# Binding the exposed strands of a polyketide cyclase

This site on an actinomycete polyketide cyclase consists largely of β-strands. A binder has to satisfy their exposed backbone hydrogen-bonding groups while fitting its side chains against a mixture of nonpolar and polar neighbors. Here that falls to a 73-residue minibinder. All structures, and every gain, loss or tie, are computed rather than measured.

Target: MVIRCERHPAASVRFAERHATSGTSPQLLFIVRASAPGLDARLEDVTNFVTGRELARFLDGLDFRGWEGTRHWVNSDRDLRIGAVYEPGGHLRLTWTLRPWRHSVQGDWTATVSTWMEAGAAKDKLAARLHQFLTADGFPVDYHETYDAFS

Starting binder: MTIEHKGDYLIIRLEQSPERKAIIREDEDGNLVSVQPTPDASVVFNPPIPRSVETKKEYKDGKHITEYIIKQP

The two are predicted to dock like this:
């Protein structure tokens, strides 16, 4: 799936190449590719043993009427981060930060790309698309979300 | 600019031309700290890429290309 910036359509973030590890406790793996004029950064083997429901919940929690400061989300391995800033005119700016999780010894670069969208229906559609991408074919099972939801 | 992991190497290709000049920041020792191709996109290196890192330089199609070849530990 591709998220294109509404302000600068050459800026985009792509989620793709979704697959699972083999074994008794499979993990969902995918790539994230951040692109802008003069920048192309690719992050491989992005894992999230937490379902897209948490990411979708983060996006759903962004009030279309606005908020102050930056709202943050980070995946389990901390190699993908999202910062959300509300801007005048009913828009939000998502700043996508990619850093290889090969753990500080391998993470000697950090790339950022910003994408703009309308804060209402466009943001809700993004949340739904990401949820679908991360949970398609019923994978993976998120034991942490289940416990958190009923605790 | 492209950033790619290939085996034990980090490969960074930086393209510069008169039409597209990225903002490049270096520290006091000439190590590469960051590249900002546009206001909405940037890359930061921490630690900075040492100026002693193997580079390949090329001029092609009106563009100056610097390829940094960095062995990962």
């Amino acid at each position: 799936m591709v998220i294109r910036c509404e302000r600068h359509p050459a800026a985009s973030v792509r989620f793709a190449e979704r697959h699972a590890t083999s074994g008794t406790s499979p993990q969902l793996l995918f790539i994230v590719r951040a692109s802008a004029p003069g920048l192309d950064a690719r992050l491989e083997d992005v894992t999230n043993f937490v379902t897209g429901r948490e990411l979708a919940r983060f996006l759903d929690g962004l009030d279309f009427r606005g908020w102050e400061g930056t709202r943050h989300w980070v995946n389990s391995d901390r190699d993908l981060r999202i910062g959300a800033v509300y801007e005048p005119g009913g828009h939000l700016r998502l700043t996508w930060t990619l850093r290889p999780w090969r753990h500080s010894v391998q993470g000697d670069w950090t790339a950022t790309v910003s994408t703009w969208m309308e804060a209402g229906a466009a943001k809700d559609k993004l949340a739904a698309r990401l949820h679908q991408f991360l949970t398609a074919d019923g994978f993976p099972v998120d034991y942490h979300e289940t416990y958190d939801a009923f605790s | 600019m492209t950033i790619e992991h290939k085996g034990d190497y980090l490969i960074i290709r930086l393209e510069q031309s008169p039409e597209r000049k990225a903002i490049i920041r270096e520290d006091e020792d000439g190590n590469l700290v960051s590249v900002q191709p546009t206001p909405d996109a940037s890359v930061v290196f921490n630690p900075p890429i040492p100026r002693s890192v193997e580079t390949k330089k090329e001029y092609k199609d009106g563009k100056h290309i610097t390829e940094y070849i960095i062995k990962q530990p």

In the starting model, binder residues 40–46 run alongside target residues 108–114, joined by backbone hydrogen bonds, while the binder's first strand pairs with target G38 and D40. Each variant is made from the current lead and compared with it.

## Q72→K

Introducing Q72→K leaves predicted affinity about the same. The glutamine, near the binder's C-terminus, only grazes target V105 and Q106, whereas lysine forms a salt bridge with target D108. An ion pair at the rim probably gains little over being hydrated. The change is not kept.

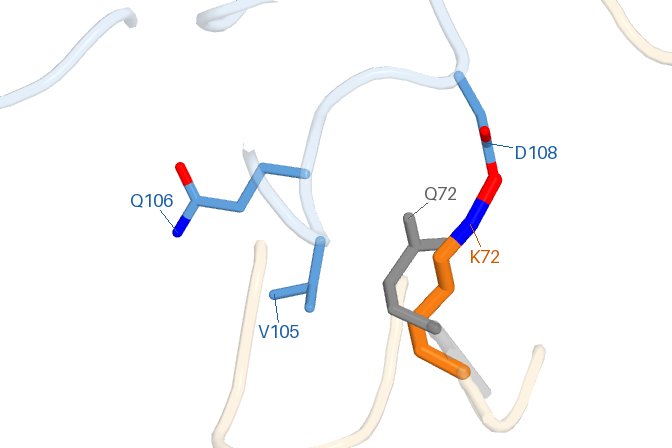
Q72→K near target V105, Q106 and D108, with the old side chain gray, the new one orange and target residues blue. Only one of the repeated predictions is pictured each time, with dashes for its possible hydrogen bonds; the text follows the consensus of the predictions, so the two can differ.

## L10→I

With L10→I, predicted binding is weaker. Leucine on the binder's second strand rests against target W109; the variant cannot be placed reliably. Branching closer to the backbone may disturb the fit, but there are no dependable contacts to check. Leucine stays.

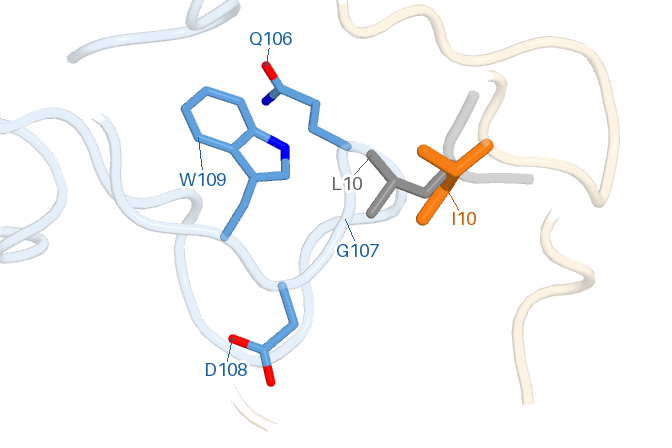
L10→I beside target Q106, G107, D108 and W109.

## A41→L and Q72→M

Set against the current lead, A41→L with Q72→M is predicted to bind far worse. Binder A41, on the fifth strand, sits against target V113, while Q72 is peripheral. The variant has no trustworthy binding geometry. Leucine may crowd the strand pairing, though neither change is isolated, and both are dropped.

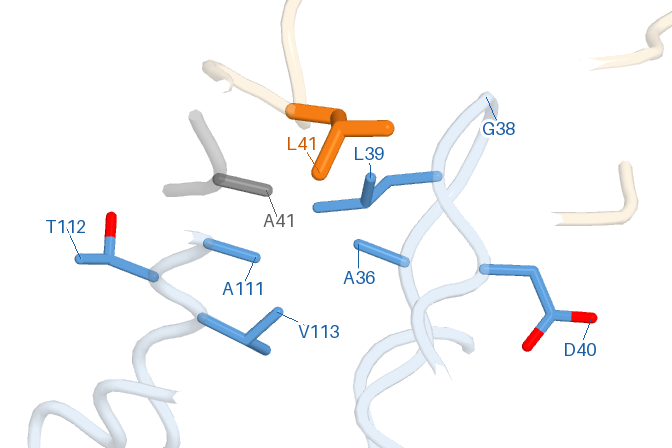
A41→L, laid onto the earlier design's pose, near target L39, A111 and V113.

## S42→H and V43→Q

Introducing S42→H and V43→Q sharply lowers predicted affinity. On the fifth strand, S42 pairs with the backbone of target T112, and V43 nestles against target L39 and A111. The variant's placement is uncertain. A polar amide would plausibly suit that greasy patch poorly, but histidine could also contribute. Neither is kept.

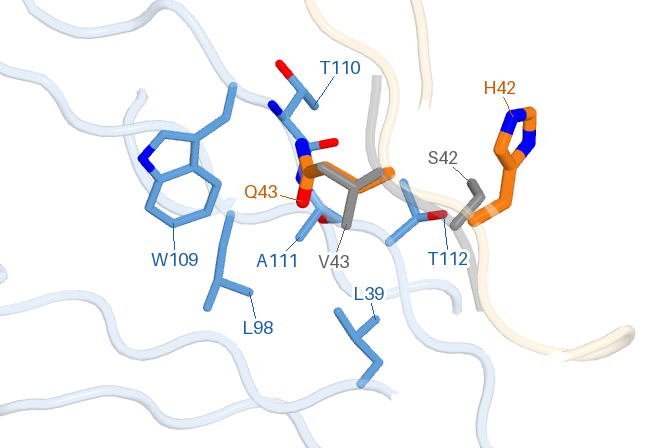
S42→H and V43→Q, laid onto the earlier design's pose, near target L39, A111 and T112.

## P73→I

For P73→I, predicted binding is about the same. The binder's terminal proline just brushes target V105, and isoleucine finds no lasting partner, so its nonpolar surface apparently goes unused. Proline stays.

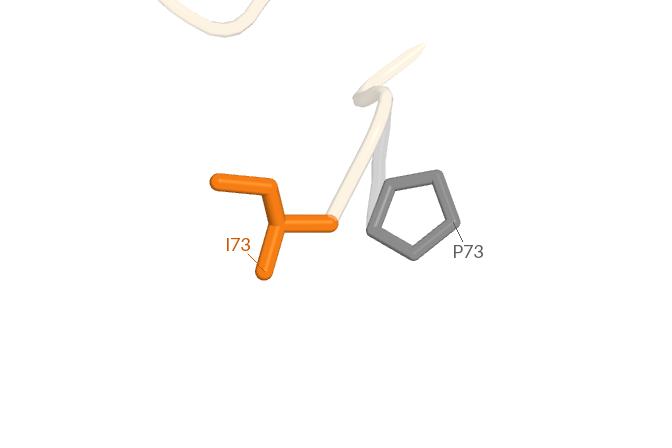
P73→I, with the old binder laid onto the new pose and no target residue close enough to draw.

## P73→E

The P73→E variant is judged roughly equivalent in predicted binding. Glutamate also loses the faint touch on target V105 without replacing it. This terminus probably faces mostly solvent, and the lead is unchanged.

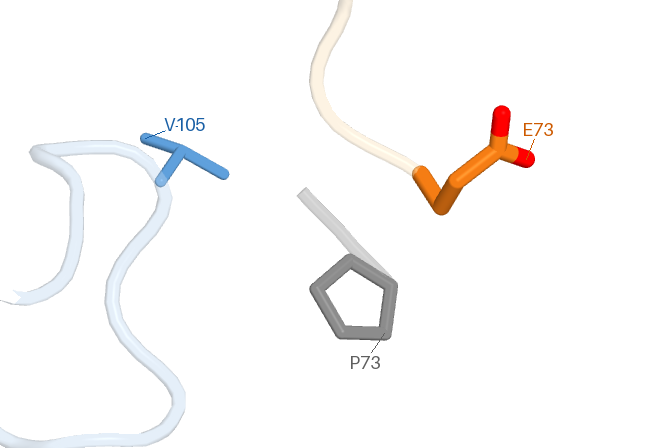
P73→E near target V105.

## Q72→S

Introducing Q72→S preserves predicted affinity, more or less. Where glutamine skims the target loop, serine contacts target V105 and hydrogen-bonds to its backbone. As with lysine, an extra interaction here seems to count for little, so Q72 remains.

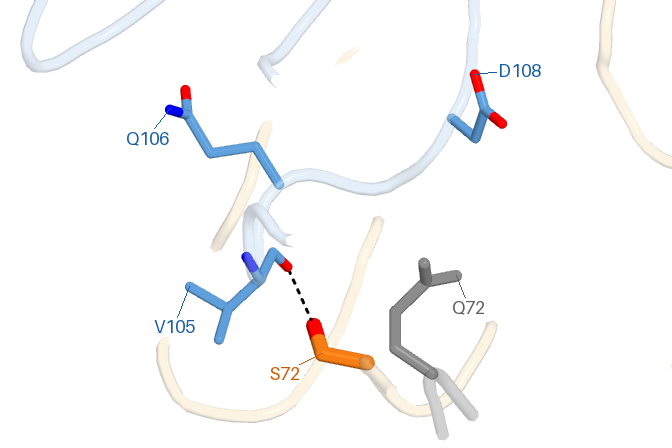
Q72→S beside target V105, Q106 and D108.

## I3→F

With I3→F, predicted binding is far stronger. Isoleucine on the binder's first strand touches target W109 and makes a backbone hydrogen bond with target D40. Phenylalanine spans target L39, A41 and W109. That hydrogen bond and binder L10's contact with W109 drop out, but covering more of the hydrophobic patch apparently outweighs both. This becomes the current lead.

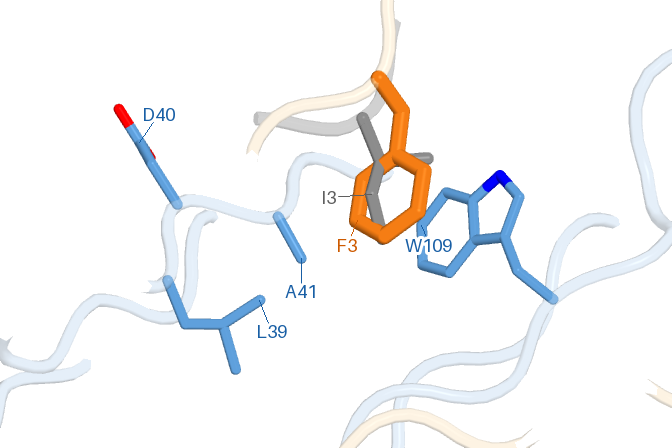
I3→F among target L39, D40, A41 and W109.

## D40→N

Compared with the new lead, D40→N is predicted to bind better. The binder's aspartate, in the loop before the fifth strand, hydrogen-bonds to target H8 and pairs with the backbone of target S114. Asparagine gives up the H8 bond, keeps the pairing, adds a hydrogen bond to the S114 backbone and lies against target W116. Binder A41 also regains contact with target V113. An amide can donate hydrogen bonds and is easier to desolvate than a carboxylate, which may explain the gain. N40 is carried forward.

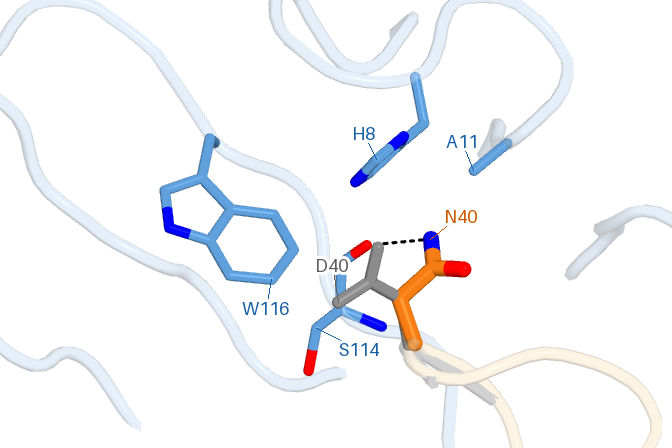
D40→N near target H8, S114 and W116.

## F3→L and F45→M

Introducing F3→L and F45→M greatly reduces predicted affinity. Both binder phenylalanines lean on target W109. Leucine keeps that contact but loses target L39 and A41, while methionine, on the fifth strand, only skims target D108 and W109. Binder H5 shifts from target V105 and Q106 to H103 and W109. Thinner hydrophobic coverage is the likely cause, though this pair cannot apportion it. Both are discarded.

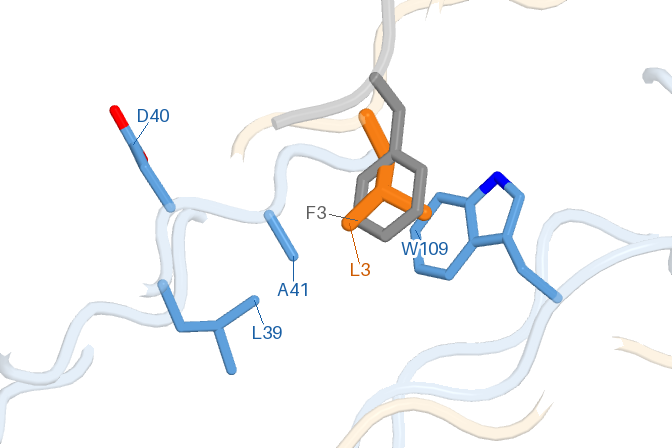
F3→L beside target L39, D40, A41 and W109.

## N40→R

For N40→R, predicted binding is much weaker. Arginine preserves the backbone pairing with target S114 and hydrogen-bonds to target H8, but loses the additional S114 bond and the W116 contact. Binder A41 leaves target V113. Both charged residues tried here engage H8 and miss W116, suggesting that a compact neutral amide fits better. N40 stays.

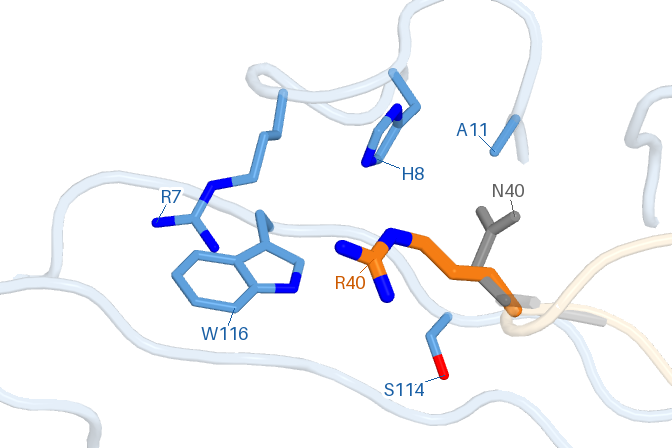
N40→R near target H8, S114 and W116.

## V44→Q

The V44→Q variant comes out about level in predicted binding. Either residue on the binder's fifth strand pairs with target T110 through the backbone, which probably explains the tolerance. Binder H5 loses contact with target Q106 at no evident cost. Valine is retained.

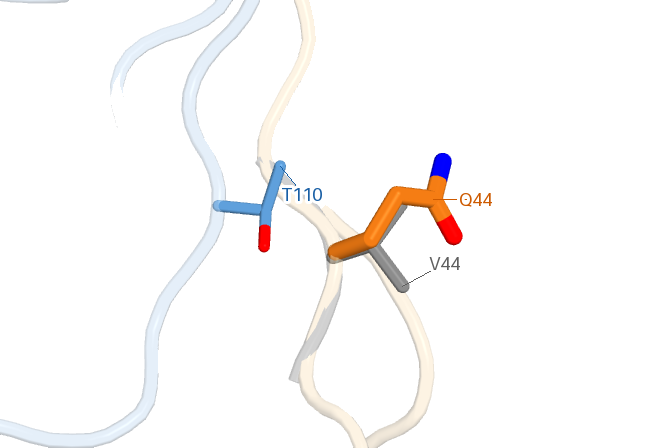
V44→Q opposite target T110.

## F3→L

Introducing F3→L alone lowers predicted affinity steeply. Leucine again touches only target W109, abandoning target L39 and A41. Binder H5 and L10 pick up interactions with W109, evidently too little to compensate. This change could therefore account for the earlier double variant's loss, leaving the effect of F45→M unknown. F3 stays.

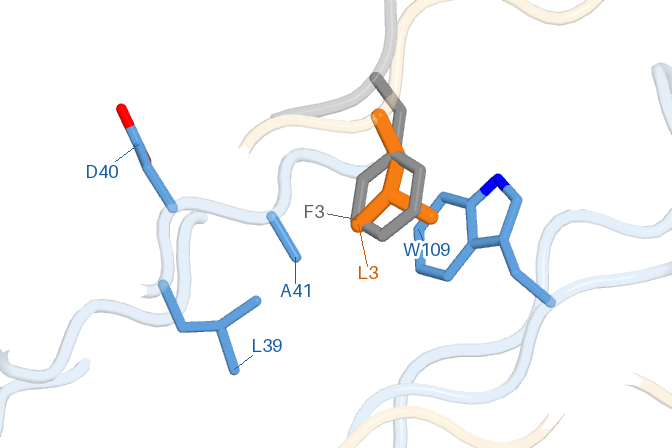
F3→L among target L39, D40, A41 and W109.

## S42→K

With S42→K, predicted binding is weaker. Lysine keeps serine's backbone pairing with target T112 and even adds a hydrogen bond to it. Elsewhere, binder H5 loses target Q106 and binder A41 loses target V113. These small shifts don't clearly explain the result. Serine remains.

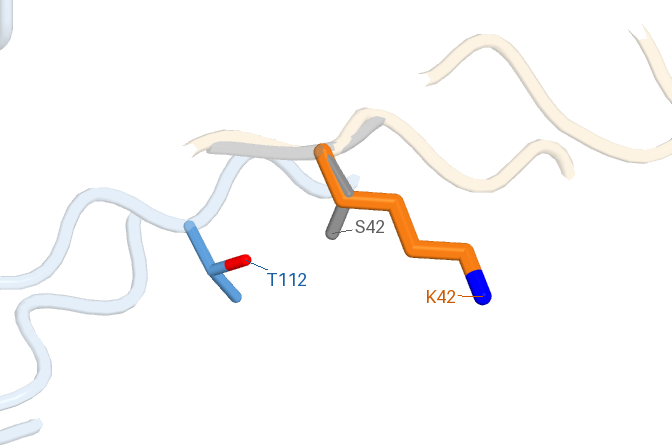
S42→K opposite target T112.

## P37→F and P39→E

Against the current lead, P37→F with P39→E is predicted to bind better. On the binder's fourth strand, proline touches only target G38, whereas phenylalanine also reaches target L39. In the following loop, binder P39 has no persistent partner, but glutamate rests against target H8 and hydrogen-bonds to it. Binder R20, T38 and N40 gain contacts with target G38, P37 and H8 respectively, while binder A41 loses target V113. Either the nonpolar coverage or the polar bond could drive the gain, and both changes are carried forward.

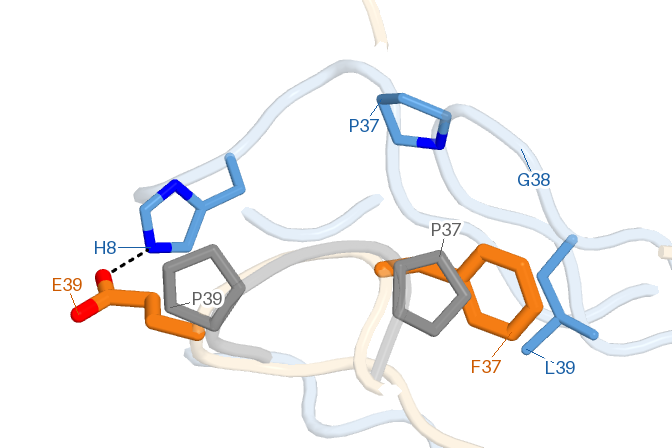
P37→F and P39→E near target H8, P37, G38 and L39.

## F3→M

Introducing F3→M leaves predicted affinity roughly unchanged. In this lead, binder F3 touches target A41 and W109, and methionine reaches both, although binder R20 loses target G38. Isoleucine and leucine fell short of A41, so reach seems to matter more than aromaticity. Phenylalanine is kept.

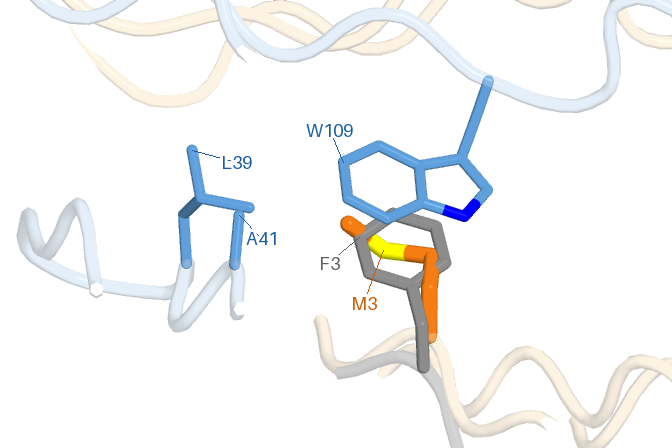
F3→M beside target L39, A41 and W109.

## What this target wants

The best design carries I3→F, P37→F, P39→E and D40→N. It is predicted to bind far better than the starting binder, with a confidently modelled interface.

Final binder: MTFEHKGDYLIIRLEQSPERKAIIREDEDGNLVSVQFTENASVVFNPPIPRSVETKKEYKDGKHITEYIIKQP

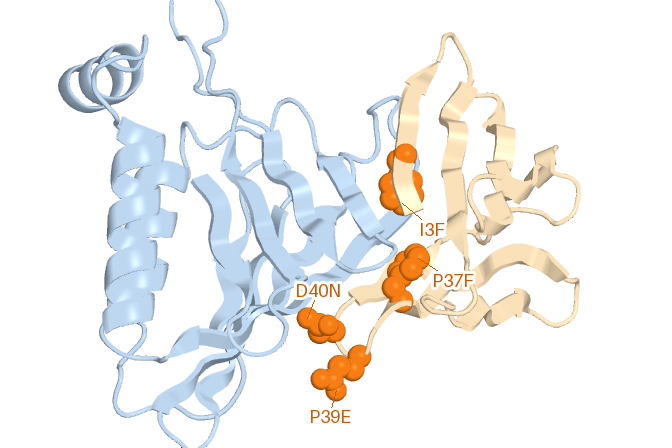
The final complex, with the target pale blue, the binder pale orange and side chains that differ from the start as orange spheres.

The predictions favor a binder that pairs with the target's backbone through positions 1, 40, 42 and 44, then covers the nonpolar surface alongside. Binder position 3 needs a hydrophobic side chain that bridges target A41 and W109, such as phenylalanine or methionine. Position 40 does best with a neutral amide beside target S114 and W116. Binder F37 against target G38 and L39, and E39 against target H8, are favored as a pair. Binder V43 and F45 supply further nonpolar contacts, though neither was changed alone.

The models argue against isoleucine or leucine at binder position 3, either charged residue tried at 40, isoleucine at 10 and lysine at 42. The combinations that put bulkier side chains into positions 41–43 also fare poorly. Positions 44, 72 and 73 tolerate the single changes tried, but offer no predicted gain.